# Designing an antibody against a bacterial heavy metal transport/detoxification protein

Target, a bacterial heavy metal transport/detoxification protein: MPSVTVKGMSCNHCKMSVTKAVAGVSGVKDVDVSLEKGEAAWTESAPVDVDAVKAAIRKAGFDVE

Starting antibody Fv, with each chain numbered sequentially: VH: QVQLVQSGAEVKKPGASVKVSCKASGYTFTSSFIHWVRQAPGQGLEWMGYIFLKGRIIKYHQNFKDRVTMTRDTSISTAYMELSRLRSDDTAVYYCARDNEELEDDIGFFYWGQGTTVTVSS VL: DIVMSQSPSSLSASVGDRVTITCKSSQSILFSVSQKNQLAWYQQKPGKSPKLLIYWASTRESGVPDRFSGSGSGTDFTLTISSLQPEDFATYYCQQYLEGGTFGQGTKLEIK

Predicted starting complex, target first:
């Protein structure tokens, strides 16, 4: 399951924001965001550009490794 | 263009359950949360919880967590809210509503379903 | 839970009047990441679903007349209708959407 490390997620609203950002990327099917792990994971219905996922998360205001 | 269409009115007896559906149409639904809000006759809006359609992210308001179940079927773009052990004070209009899918930040609930009247009477 | 306290619960006014509705949250509803207050205002007419008027405390939704304005920050917010029209007869709700989406109890606006 593809994933990225997301920094700065300290609250449920942060989780919601990152969830929406990841889910908006072409090819993303299901999204799971973990505050505890600091991680956004997804499944794919089509090939996903991971750089687009990272860019969406950064645009939402969070750092991504 | 985006619509939320809910299932029809229901009449239930105390102790029963009701399952209300909310079908989204339109291509912009994939990245937003579906919220459930009810309104008893002559009363204000009461938030019940949300579910994310492209994931397993669910949150219930504390007042409903023991009786509400929110589910989804992504193949038909439909969210469901089931409320069990119904009481007469559960008589209300039940709405589904959606936050914005096109902005990075939440803007509140722009799209609302037409409402589903649930009447609980003995 | 973030409690929203809305006042007044009802008010009567004439066409052309300026009216103000207030809403207070039990804690700050500023989202620190976006620096935007997670506060919306809705209009609801009898038998209809609520309609979004204002989000981020002061941003008017597309198609909403400019006589509707929102202001405030942190915990104290207002909705102002600068020149009341006959079609503005409705109930108005504030909502915080920082945590879940709790609503004020509503303000019924009656036009005399």
């Amino acid at each position: 399951m593809p994933s990225v490390t997301v920094k700065g997620m300290s609250c449920n609203h942060c989780k919601m924001s990152v969830t929406k950002a990841v889910a908006g990327v072409s090819g993303v099917k299901d999204v799971d965001v973990s505050l505890e792990k600091g991680e956004a994971a997804w499944t794919e219905s089509a090939p996903v550009d991971v750089d687009a996922v990272k860019a969406a998360i950064r645009k939402a205001g969070f750092d991504v490794e | 263009q985006v619509q939320l269409v809910q299932s029809g009115a229901e009449v239930k007896k105390p102790g029963a359950s009701v399952k209300v559906s909310c079908k989204a149409s339109g291509y912009t639904f994939t990245s937003s949360f579906i919220h459930w809000v009810r309104q008893a006759p002559g009363q204000g809006l009461e938030w019940m919880g949300y579910i994310f359609l492209k994931g397993r992210i669910i949150k219930y308001h504390q007042n409903f967590k023991d009786r509400v179940t929110m589910t989804r079927d992504t193949s038909i773009s439909t969210a469901y809210m089931e409320l069990s052990r119904l009481r007469s004070d559960d008589t209300a209009v039940y709405y589904c509503a959606r936050d914005n899918e096109e902005l990075e930040d939440d803007i509140g609930f722009f799209y609302w379903g037409q409402g589903t009247t649930v009447t609980v009477s003995s | 839970d973030i409690v929203m306290s809305q006042s007044p619960s009802s008010l009567s006014a004439s066409v052309g009047d300026r009216v103000t509705i207030t809403c207070k949250s039990s804690q700050s509803i500023l989202f620190s990441v976006s620096q935007k207050n997670q506060l919306a205002w809705y209009q609801q007419k009898p038998g209809k679903s609520p309609k979004l008027l204002i989000y981020w405390a002061s941003t008017r939704e597309s198609g909403v007349p400019d006589r509707f304005s929102g202001s405030g920050s942190g915990t104290d917010f207002t909705l102002t209708i600068s020149s009341l029209q006959p079609e503005d007869f409705a109930t108005y709700y504030c909502q915080q959407y920082l945590e879940g989406g709790t609503f004020g109890q509503g303000t019924k606006l009656e036009i005399k």

All structures and effects on binding described here were computed with a model rather than measured.

## Round 1: Heavy-chain S31G

Heavy-chain S31, in CDR-H1, rested against target A23. Replacing it with glycine left predicted binding about the same. Glycine gave up that packing and only grazed target K20, suggesting that the serine side chain contributed little. The starting design remained the current lead.

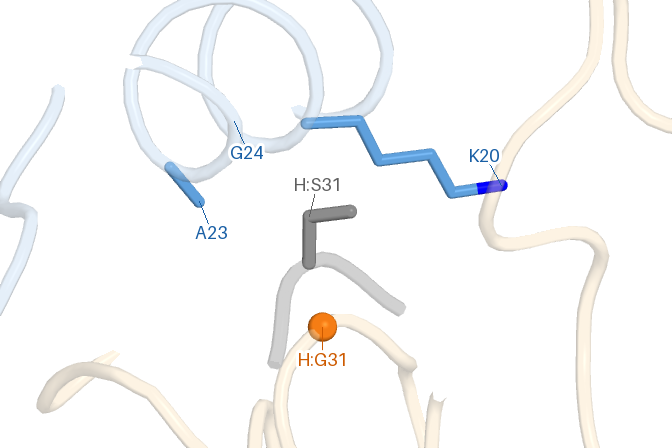
Heavy-chain S31G near target K20, A23 and G24, with the old side chain in gray, the new one in orange and target residues in blue. Dashes in these pictures mark polar contacts in a single prediction; the text counts only contacts that most of the models share.

## Round 2: Heavy-chain G55N, light-chain E99D

Heavy-chain G55 in CDR-H2 lightly touched target D30 and V31, while light-chain E99 in CDR-L3 brushed target N12 and H13. The pair was disfavored by the calculation and dropped. The variant could not be placed reliably, so contacts offered no explanation.

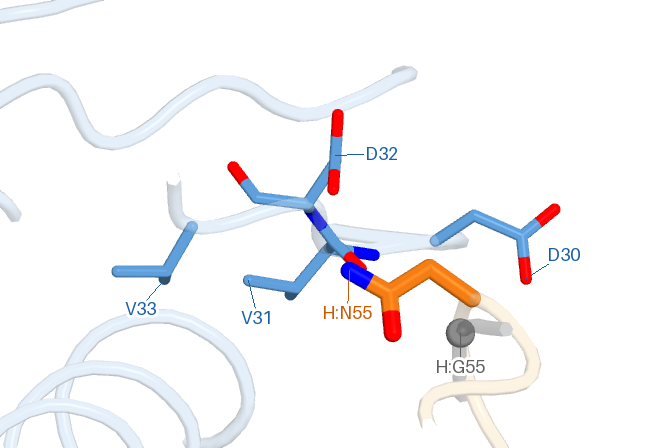
Heavy-chain G55N overlaid on the earlier pose, beside target D30, V31, D32 and V33.

## Round 3: Heavy-chain F33M/D99S/E104K, light-chain E99R

Heavy-chain F33 covered target M16, T19 and K20. In CDR-H3, D99 and E104 formed salt bridges with target K20 and K59, respectively, while light-chain E99 made only marginal contact.

Predicted affinity was lower, and the lead stood. No dependable pose emerged. Losing acidic partners for two target lysines was a plausible cause, though no mutation was isolated.

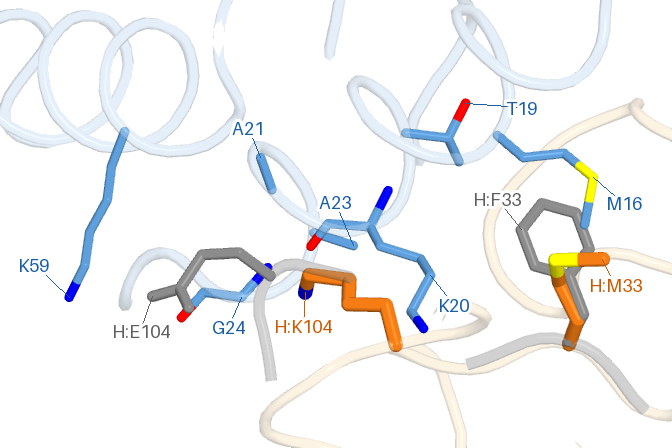
Heavy-chain F33M/E104K overlaid on the earlier pose, near target M16, T19, K20 and K59.

## Round 4: Heavy-chain S31G/D105T, light-chain F31A/L98G

Heavy-chain S31 touched target A23, and heavy-chain D105 grazed target K20. Light-chain F31 lay against target H13 and C14, while light-chain L98 met H13 through packing and a backbone hydrogen bond.

These mutations were expected to hurt and were discarded. The pose was uncertain. Since S31G alone had been neutral, suspicion fell on the others, particularly the removal of two large side chains around target H13.

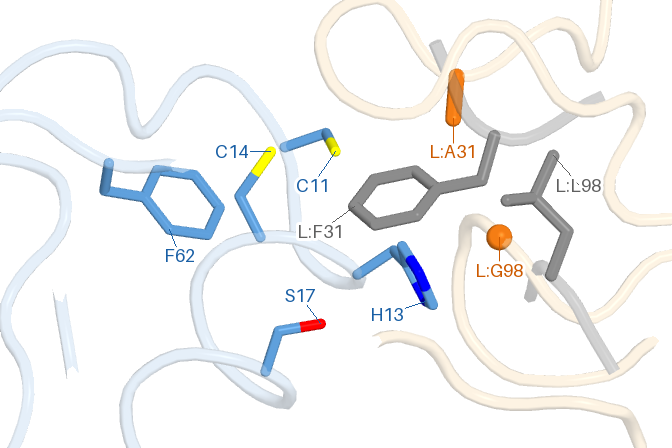
Light-chain F31A/L98G near target C11, H13 and C14.

## Round 5: Heavy-chain G55F

Heavy-chain G55, beside the target strand carrying D30 and V31, became phenylalanine. Predicted binding was weaker, so glycine stayed. The model found no reliable arrangement. Together with round 2, this hinted that the position had little room for a side chain or needed glycine's backbone flexibility.

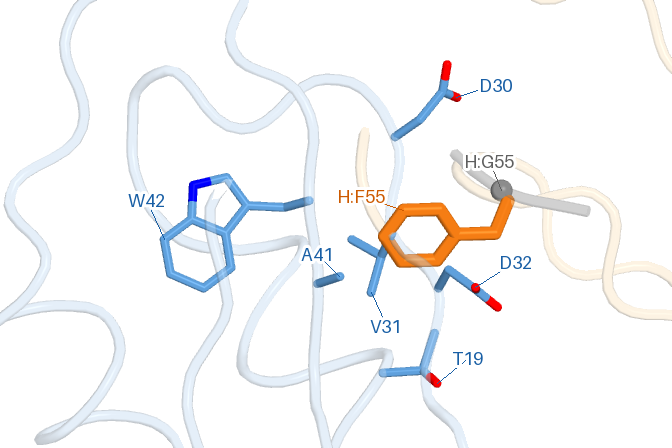
Heavy-chain G55F overlaid on the earlier pose, near target D30, V31, D32 and W42.

## Round 6: Heavy-chain F52I, light-chain F31Y

Heavy-chain F52 lay along the target helix at T19, K20 and A23, and light-chain F31 contacted target H13 and C14. The calculation disfavored the pair, which was not kept. One mutation removed a ring and the other added a hydroxyl, but the pose was too uncertain to show which mattered.

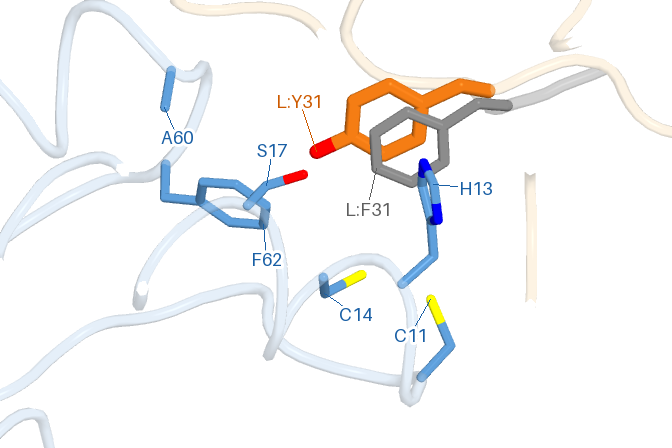
Light-chain F31Y overlaid on the earlier pose, near target C11, H13, C14 and F62.

## Round 7: Heavy-chain F52I

Here isoleucine replaced the heavy-chain ring over target T19, K20 and A23, with no other change. Predicted affinity was essentially unchanged, and the lead stayed.

The antibody, however, adopted a different pose, with I52 faintly touching target C14 and F62, so isoleucine had not simply taken over the ring's job. The result suggested that the loss in round 6 involved light-chain F31Y, alone or in combination.

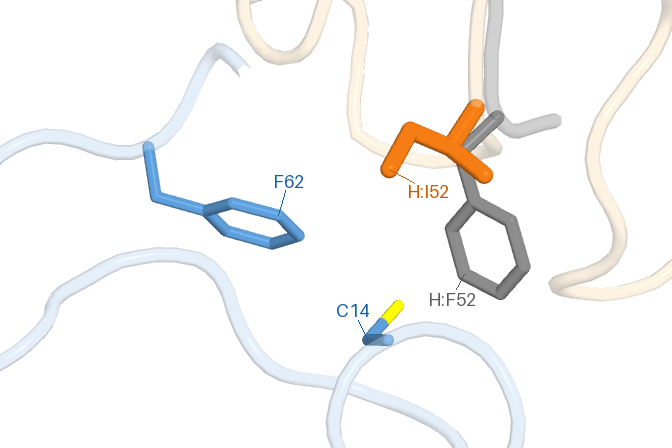
Heavy-chain F52I near target C14 and F62, with the old binder overlaid on the new pose.

## Round 8: Heavy-chain S31E/Y50W/L103E, light-chain L98R

Heavy-chain Y50 hydrogen-bonded to target N12 and leaned on M16. Heavy-chain S31 met target A23, heavy-chain L103 brushed target K20, and light-chain L98 held target H13.

The set was predicted to diminish binding and was dropped. No trustworthy pose resulted. A bulkier ring or three new charges may have disturbed the fit along the helix.

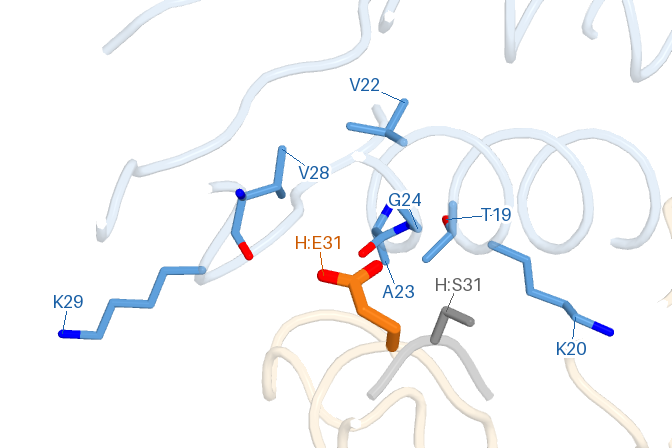
Heavy-chain S31E overlaid on the earlier pose, near target K20, A23 and G24.

## Round 9: Heavy-chain I57D, light-chain Y97S

Heavy-chain I57 in CDR-H2 packed against target K15 and T19, while light-chain Y97 in CDR-L3 scarcely reached target H13. Predicted binding was much stronger, and this variant became the current lead.

Heavy-chain D57 still packed against target K15 and now formed a salt bridge with it. Light-chain S97 made a backbone hydrogen bond to target H13. Elsewhere, heavy-chain R56 bonded backbone to backbone with target V31, and light-chain E99 bonded to the backbone of target N12, although heavy-chain D106 lost its salt bridge to target K20. Charge pairing and a closer fit at H13 could both have contributed.

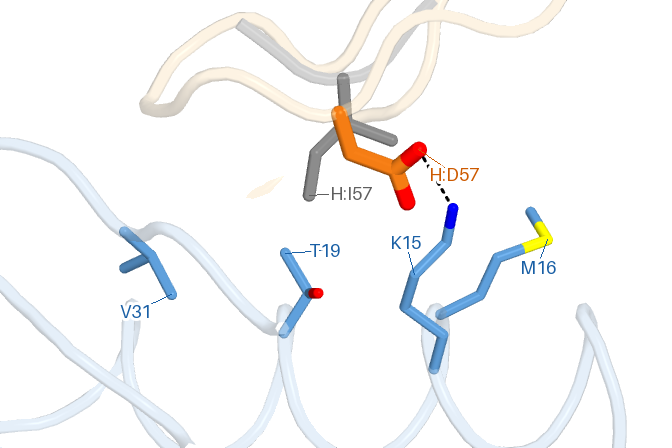
Heavy-chain I57D beside target K15, M16, T19 and V31.

## Round 10: Light-chain S32Y

Light-chain S32, in CDR-L1, had no persistent contact with the target. Tyrosine there was expected to help and joined the lead. It made no stable contact in this round's structure either, so the contacts did not explain the gain.

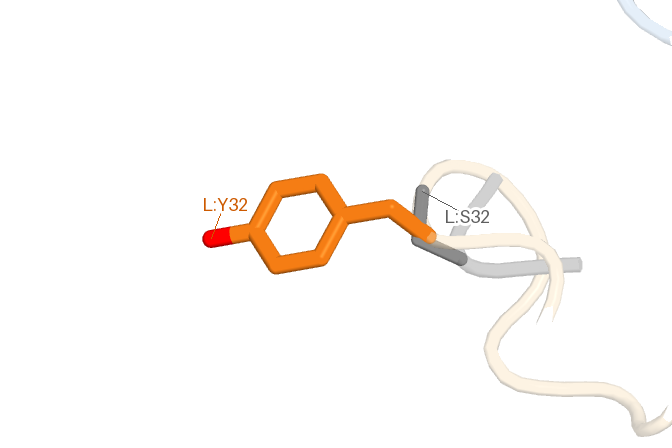
Light-chain S32Y, with no target residue close enough to be drawn.

## Round 11: Heavy-chain Y50K/D105R

Heavy-chain Y50 engaged target N12 and M16, and in the current lead heavy-chain D105 packed against and hydrogen-bonded to target H13. Predicted affinity was far lower, and both mutations were rejected. The complex could not be modelled with confidence. Two long, positive side chains probably made poor substitutes at these neighboring polar contacts.

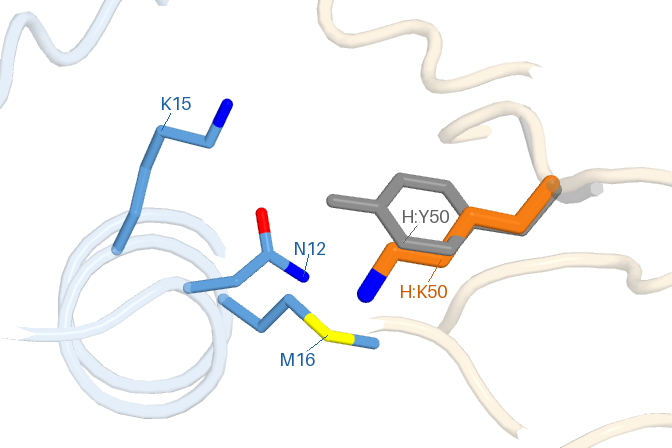
Heavy-chain Y50K overlaid on the earlier pose, beside target N12, K15 and M16.

## Round 12: Heavy-chain F52L/D57V

Heavy-chain F52 covered target T19, K20 and A23, while heavy-chain D57 paired with target K15. The calculation strongly disfavored this variant, leaving the lead intact. Its placement was unresolved, but valine cannot form a salt bridge, and leucine may have covered the helix less well than a flat ring.

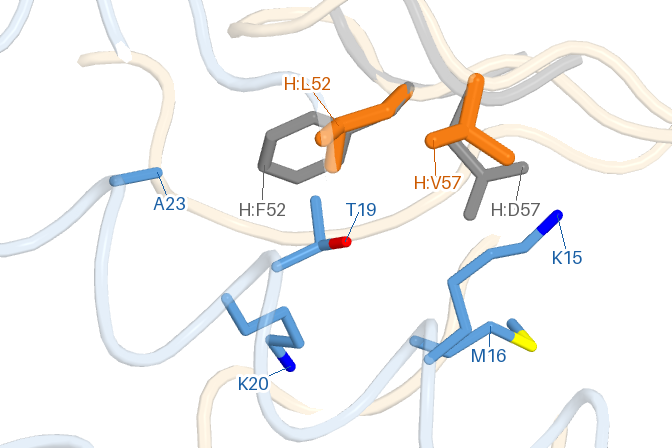
Heavy-chain F52L/D57V overlaid on the earlier pose, near target K15, T19, K20 and A23.

## Round 13: Heavy-chain S31T/D57F/D106S/I107A

Of these heavy-chain residues, only D57 had a firm partner, target K15. S31 grazed target K20 and A23, D106 target H13 and K20, and I107 target H13. Predicted binding was much weaker, and the set was discarded.

The pose shifted. Heavy-chain F57 spread over target N12, K15, M16 and T19, and heavy-chain T31 packed against target A23, while S106 and A107 made little or no contact. Heavy-chain F33 lost target K20, and heavy-chain R56 lost target V31 and D32. The added packing apparently could not repay the lost salt bridge and strand contacts.

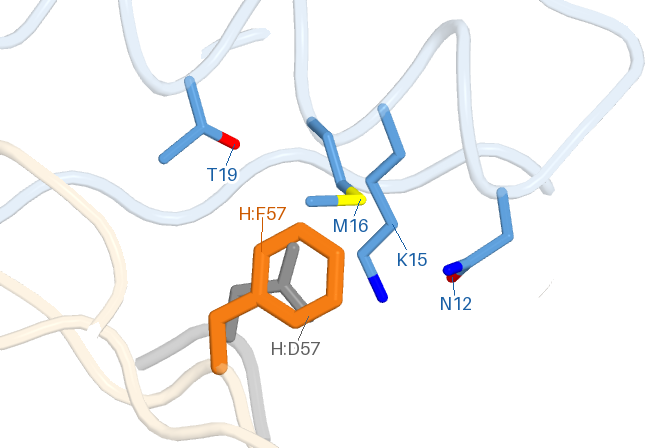
Heavy-chain D57F beside target N12, K15, M16 and T19.

## Round 14: Heavy-chain F52N/L103T/E104R, light-chain L98V

On the heavy chain, F52 sat on the target helix, L103 brushed target K20, and E104 paired with target K59. Light-chain L98 bonded backbone to backbone with target H13.

The combination was expected to hurt badly and was not adopted. With no reliable structure, the reasons were conjecture: a small polar residue replaced a ring, and arginine brought a like charge toward target K59.

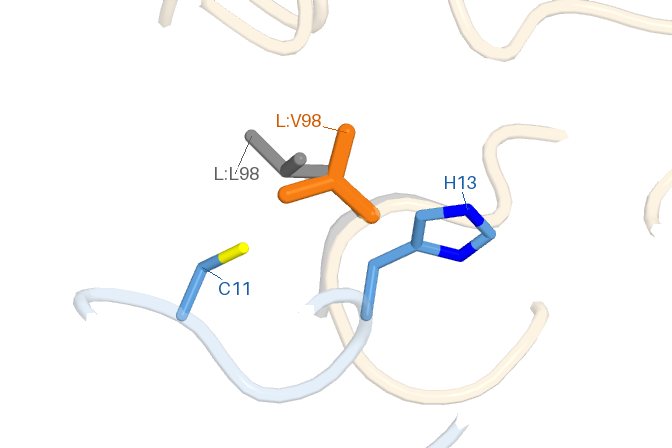
Light-chain L98V overlaid on the earlier pose, near target C11 and H13.

## Round 15: Heavy-chain D57E, light-chain F31V

Heavy-chain D57 bridged to target K15, and light-chain F31 packed across target C11, H13 and C14. The pair was predicted to diminish binding sharply, so the lead stood.

Heavy-chain E57 kept the salt bridge, whereas light-chain V31 only skimmed target H13. Heavy-chain R56 lost its packing and salt bridge with target D32, and light-chain S97 its bond to target H13. The missing ring was a likely cause, although the longer acid may also have disturbed its neighbor R56.

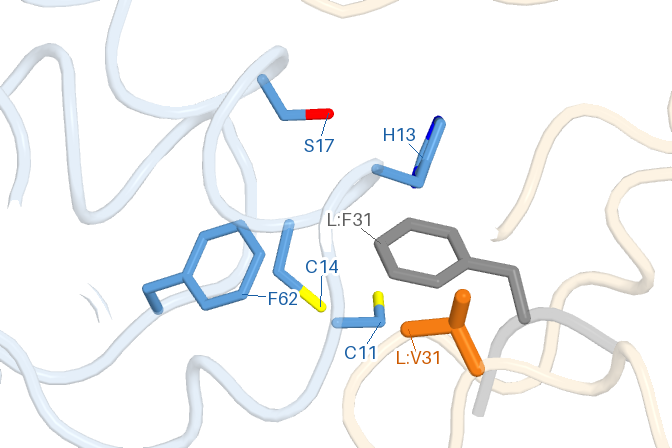
Light-chain F31V near target C11, H13 and C14.

## Round 16: Heavy-chain E104I/D106S/I107G/F110H

All four positions lay in CDR-H3. E104 formed a salt bridge with target K59, D106 grazed target H13 and K20, I107 grazed target H13, and F110 had no lasting contact. Predicted affinity was higher, and all four mutations entered the current lead.

Heavy-chain I104 nestled among target S17, K20, A21 and A60. S106 only brushed target K20, and G107 and H110 had no stable partners. The backbones of heavy-chain N100 and L103 gained hydrogen bonds to target K20, while heavy-chain K59 stopped packing against target N12. Nonpolar packing and the new bonds plausibly outweighed the lost salt bridge, though the other three mutations may have helped by reshaping the loop.

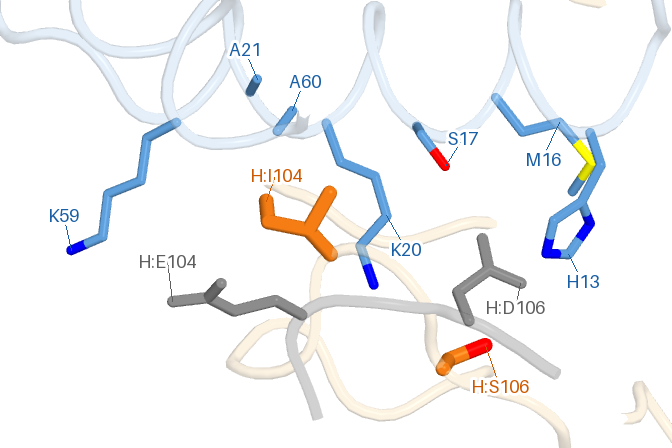
Heavy-chain E104I/D106S near target S17, K20, A21, K59 and A60.

## Round 17: Heavy-chain F52N/L103Q/I104L, light-chain S97L

Heavy-chain F52 and I104 both packed against the target helix, while the backbones of heavy-chain L103 and light-chain S97 bonded to target K20 and H13, respectively. This variant was heavily disfavored by the calculation and set aside.

Heavy-chain Q103 and light-chain L97 kept those bonds, and heavy-chain L104 retained most of the packing. Heavy-chain N52, however, hardly reached target T19. The pose shifted, costing heavy-chain R56 its packing with target D32, heavy-chain N100 its bond to target K20, and light-chain L98 its packing with target H13. Losing the F52 ring seemed the likeliest cause.

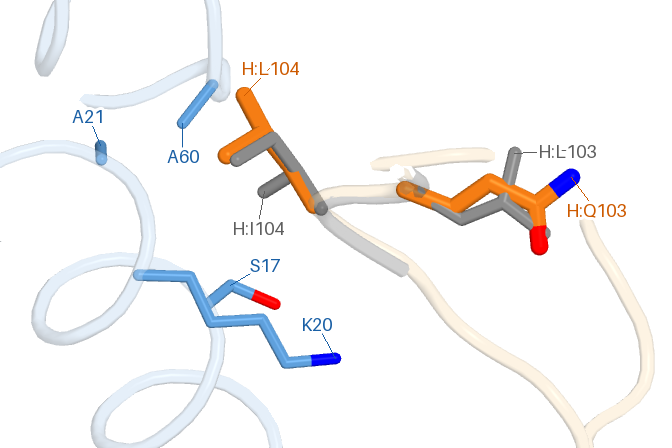
Heavy-chain L103Q/I104L beside target S17, K20, A21 and A60.

## Round 18: Heavy-chain I104E, light-chain F31N

Heavy-chain I104 covered target S17, K20, A21 and A60, and light-chain F31 covered target C11, H13 and C14. Predicted binding was far weaker, and neither mutation was kept.

Heavy-chain E104 made a backbone hydrogen bond to target S17 but did not regain its salt bridge to target K59. Light-chain N31 only grazed target H13 and C14. Light-chain L98 and E99 gained bonds to the target backbone, though L98 lost its packing against H13. The added hydrogen bonds apparently could not replace two areas of nonpolar contact.

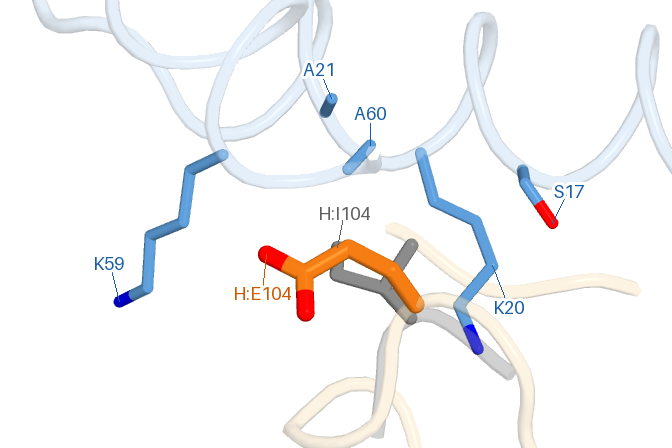
Heavy-chain I104E near target S17, K20, A21, K59 and A60.

## The resulting design

The best design was the lead from round 16, carrying heavy-chain I57D/E104I/D106S/I107G/F110H and light-chain S32Y/Y97S. Its predicted binding was far stronger than that of the start, and its interface was modelled with confidence. In this complex, light-chain Y32 hydrogen-bonded to target S10 and the backbone of G8 and packed against C14, a possible late clue to round 10.

Final sequence: VH: QVQLVQSGAEVKKPGASVKVSCKASGYTFTSSFIHWVRQAPGQGLEWMGYIFLKGRDIKYHQNFKDRVTMTRDTSISTAYMELSRLRSDDTAVYYCARDNEELIDSGGFHYWGQGTTVTVSS VL: DIVMSQSPSSLSASVGDRVTITCKSSQSILFYVSQKNQLAWYQQKPGKSPKLLIYWASTRESGVPDRFSGSGSGTDFTLTISSLQPEDFATYYCQQSLEGGTFGQGTKLEIK

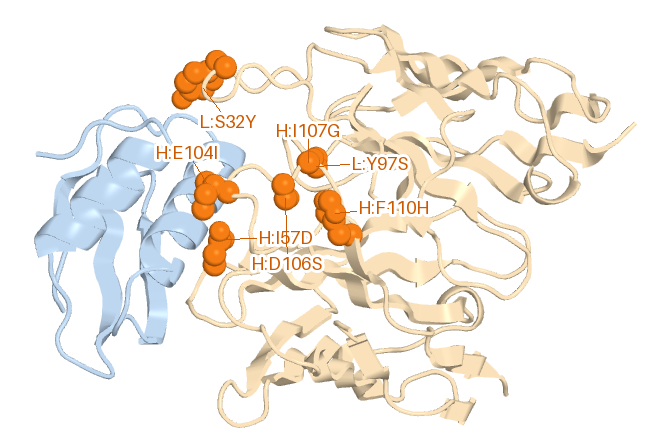
The whole final complex, with the target in pale blue, the binder in pale orange and side chains that differ from the start as orange spheres.

## What this target wants from a binder

The predictions favored broad coverage of the target helix from N12 to G24. Aromatic rings supplied much of it: heavy-chain F33, Y50 and F52 along the helix, and light-chain F31 and Y32 near its start. A nonpolar side chain at heavy-chain 104 suited the patch around target A21 and A60.

Around that packing, the predictions favored acids at heavy-chain 57 and 99, facing target K15 and K20. Target H13 took hydrogen bonds from heavy-chain D105, light-chain Q38 and the backbone of light-chain S97. Heavy-chain K54 and R56 paired with the backbone of target V31, while heavy-chain framework R72 bridged to target D30.

The calculation disfavored variants that replaced heavy-chain G55, altered light-chain F31, put a small polar residue at heavy-chain 52, returned heavy-chain 57 to a nonpolar residue, or placed positive charges at heavy-chain 104 or 105. Most of these changes were tried in combination, so they are inferred things to avoid, with heavy-chain G55F the only one disfavored on its own.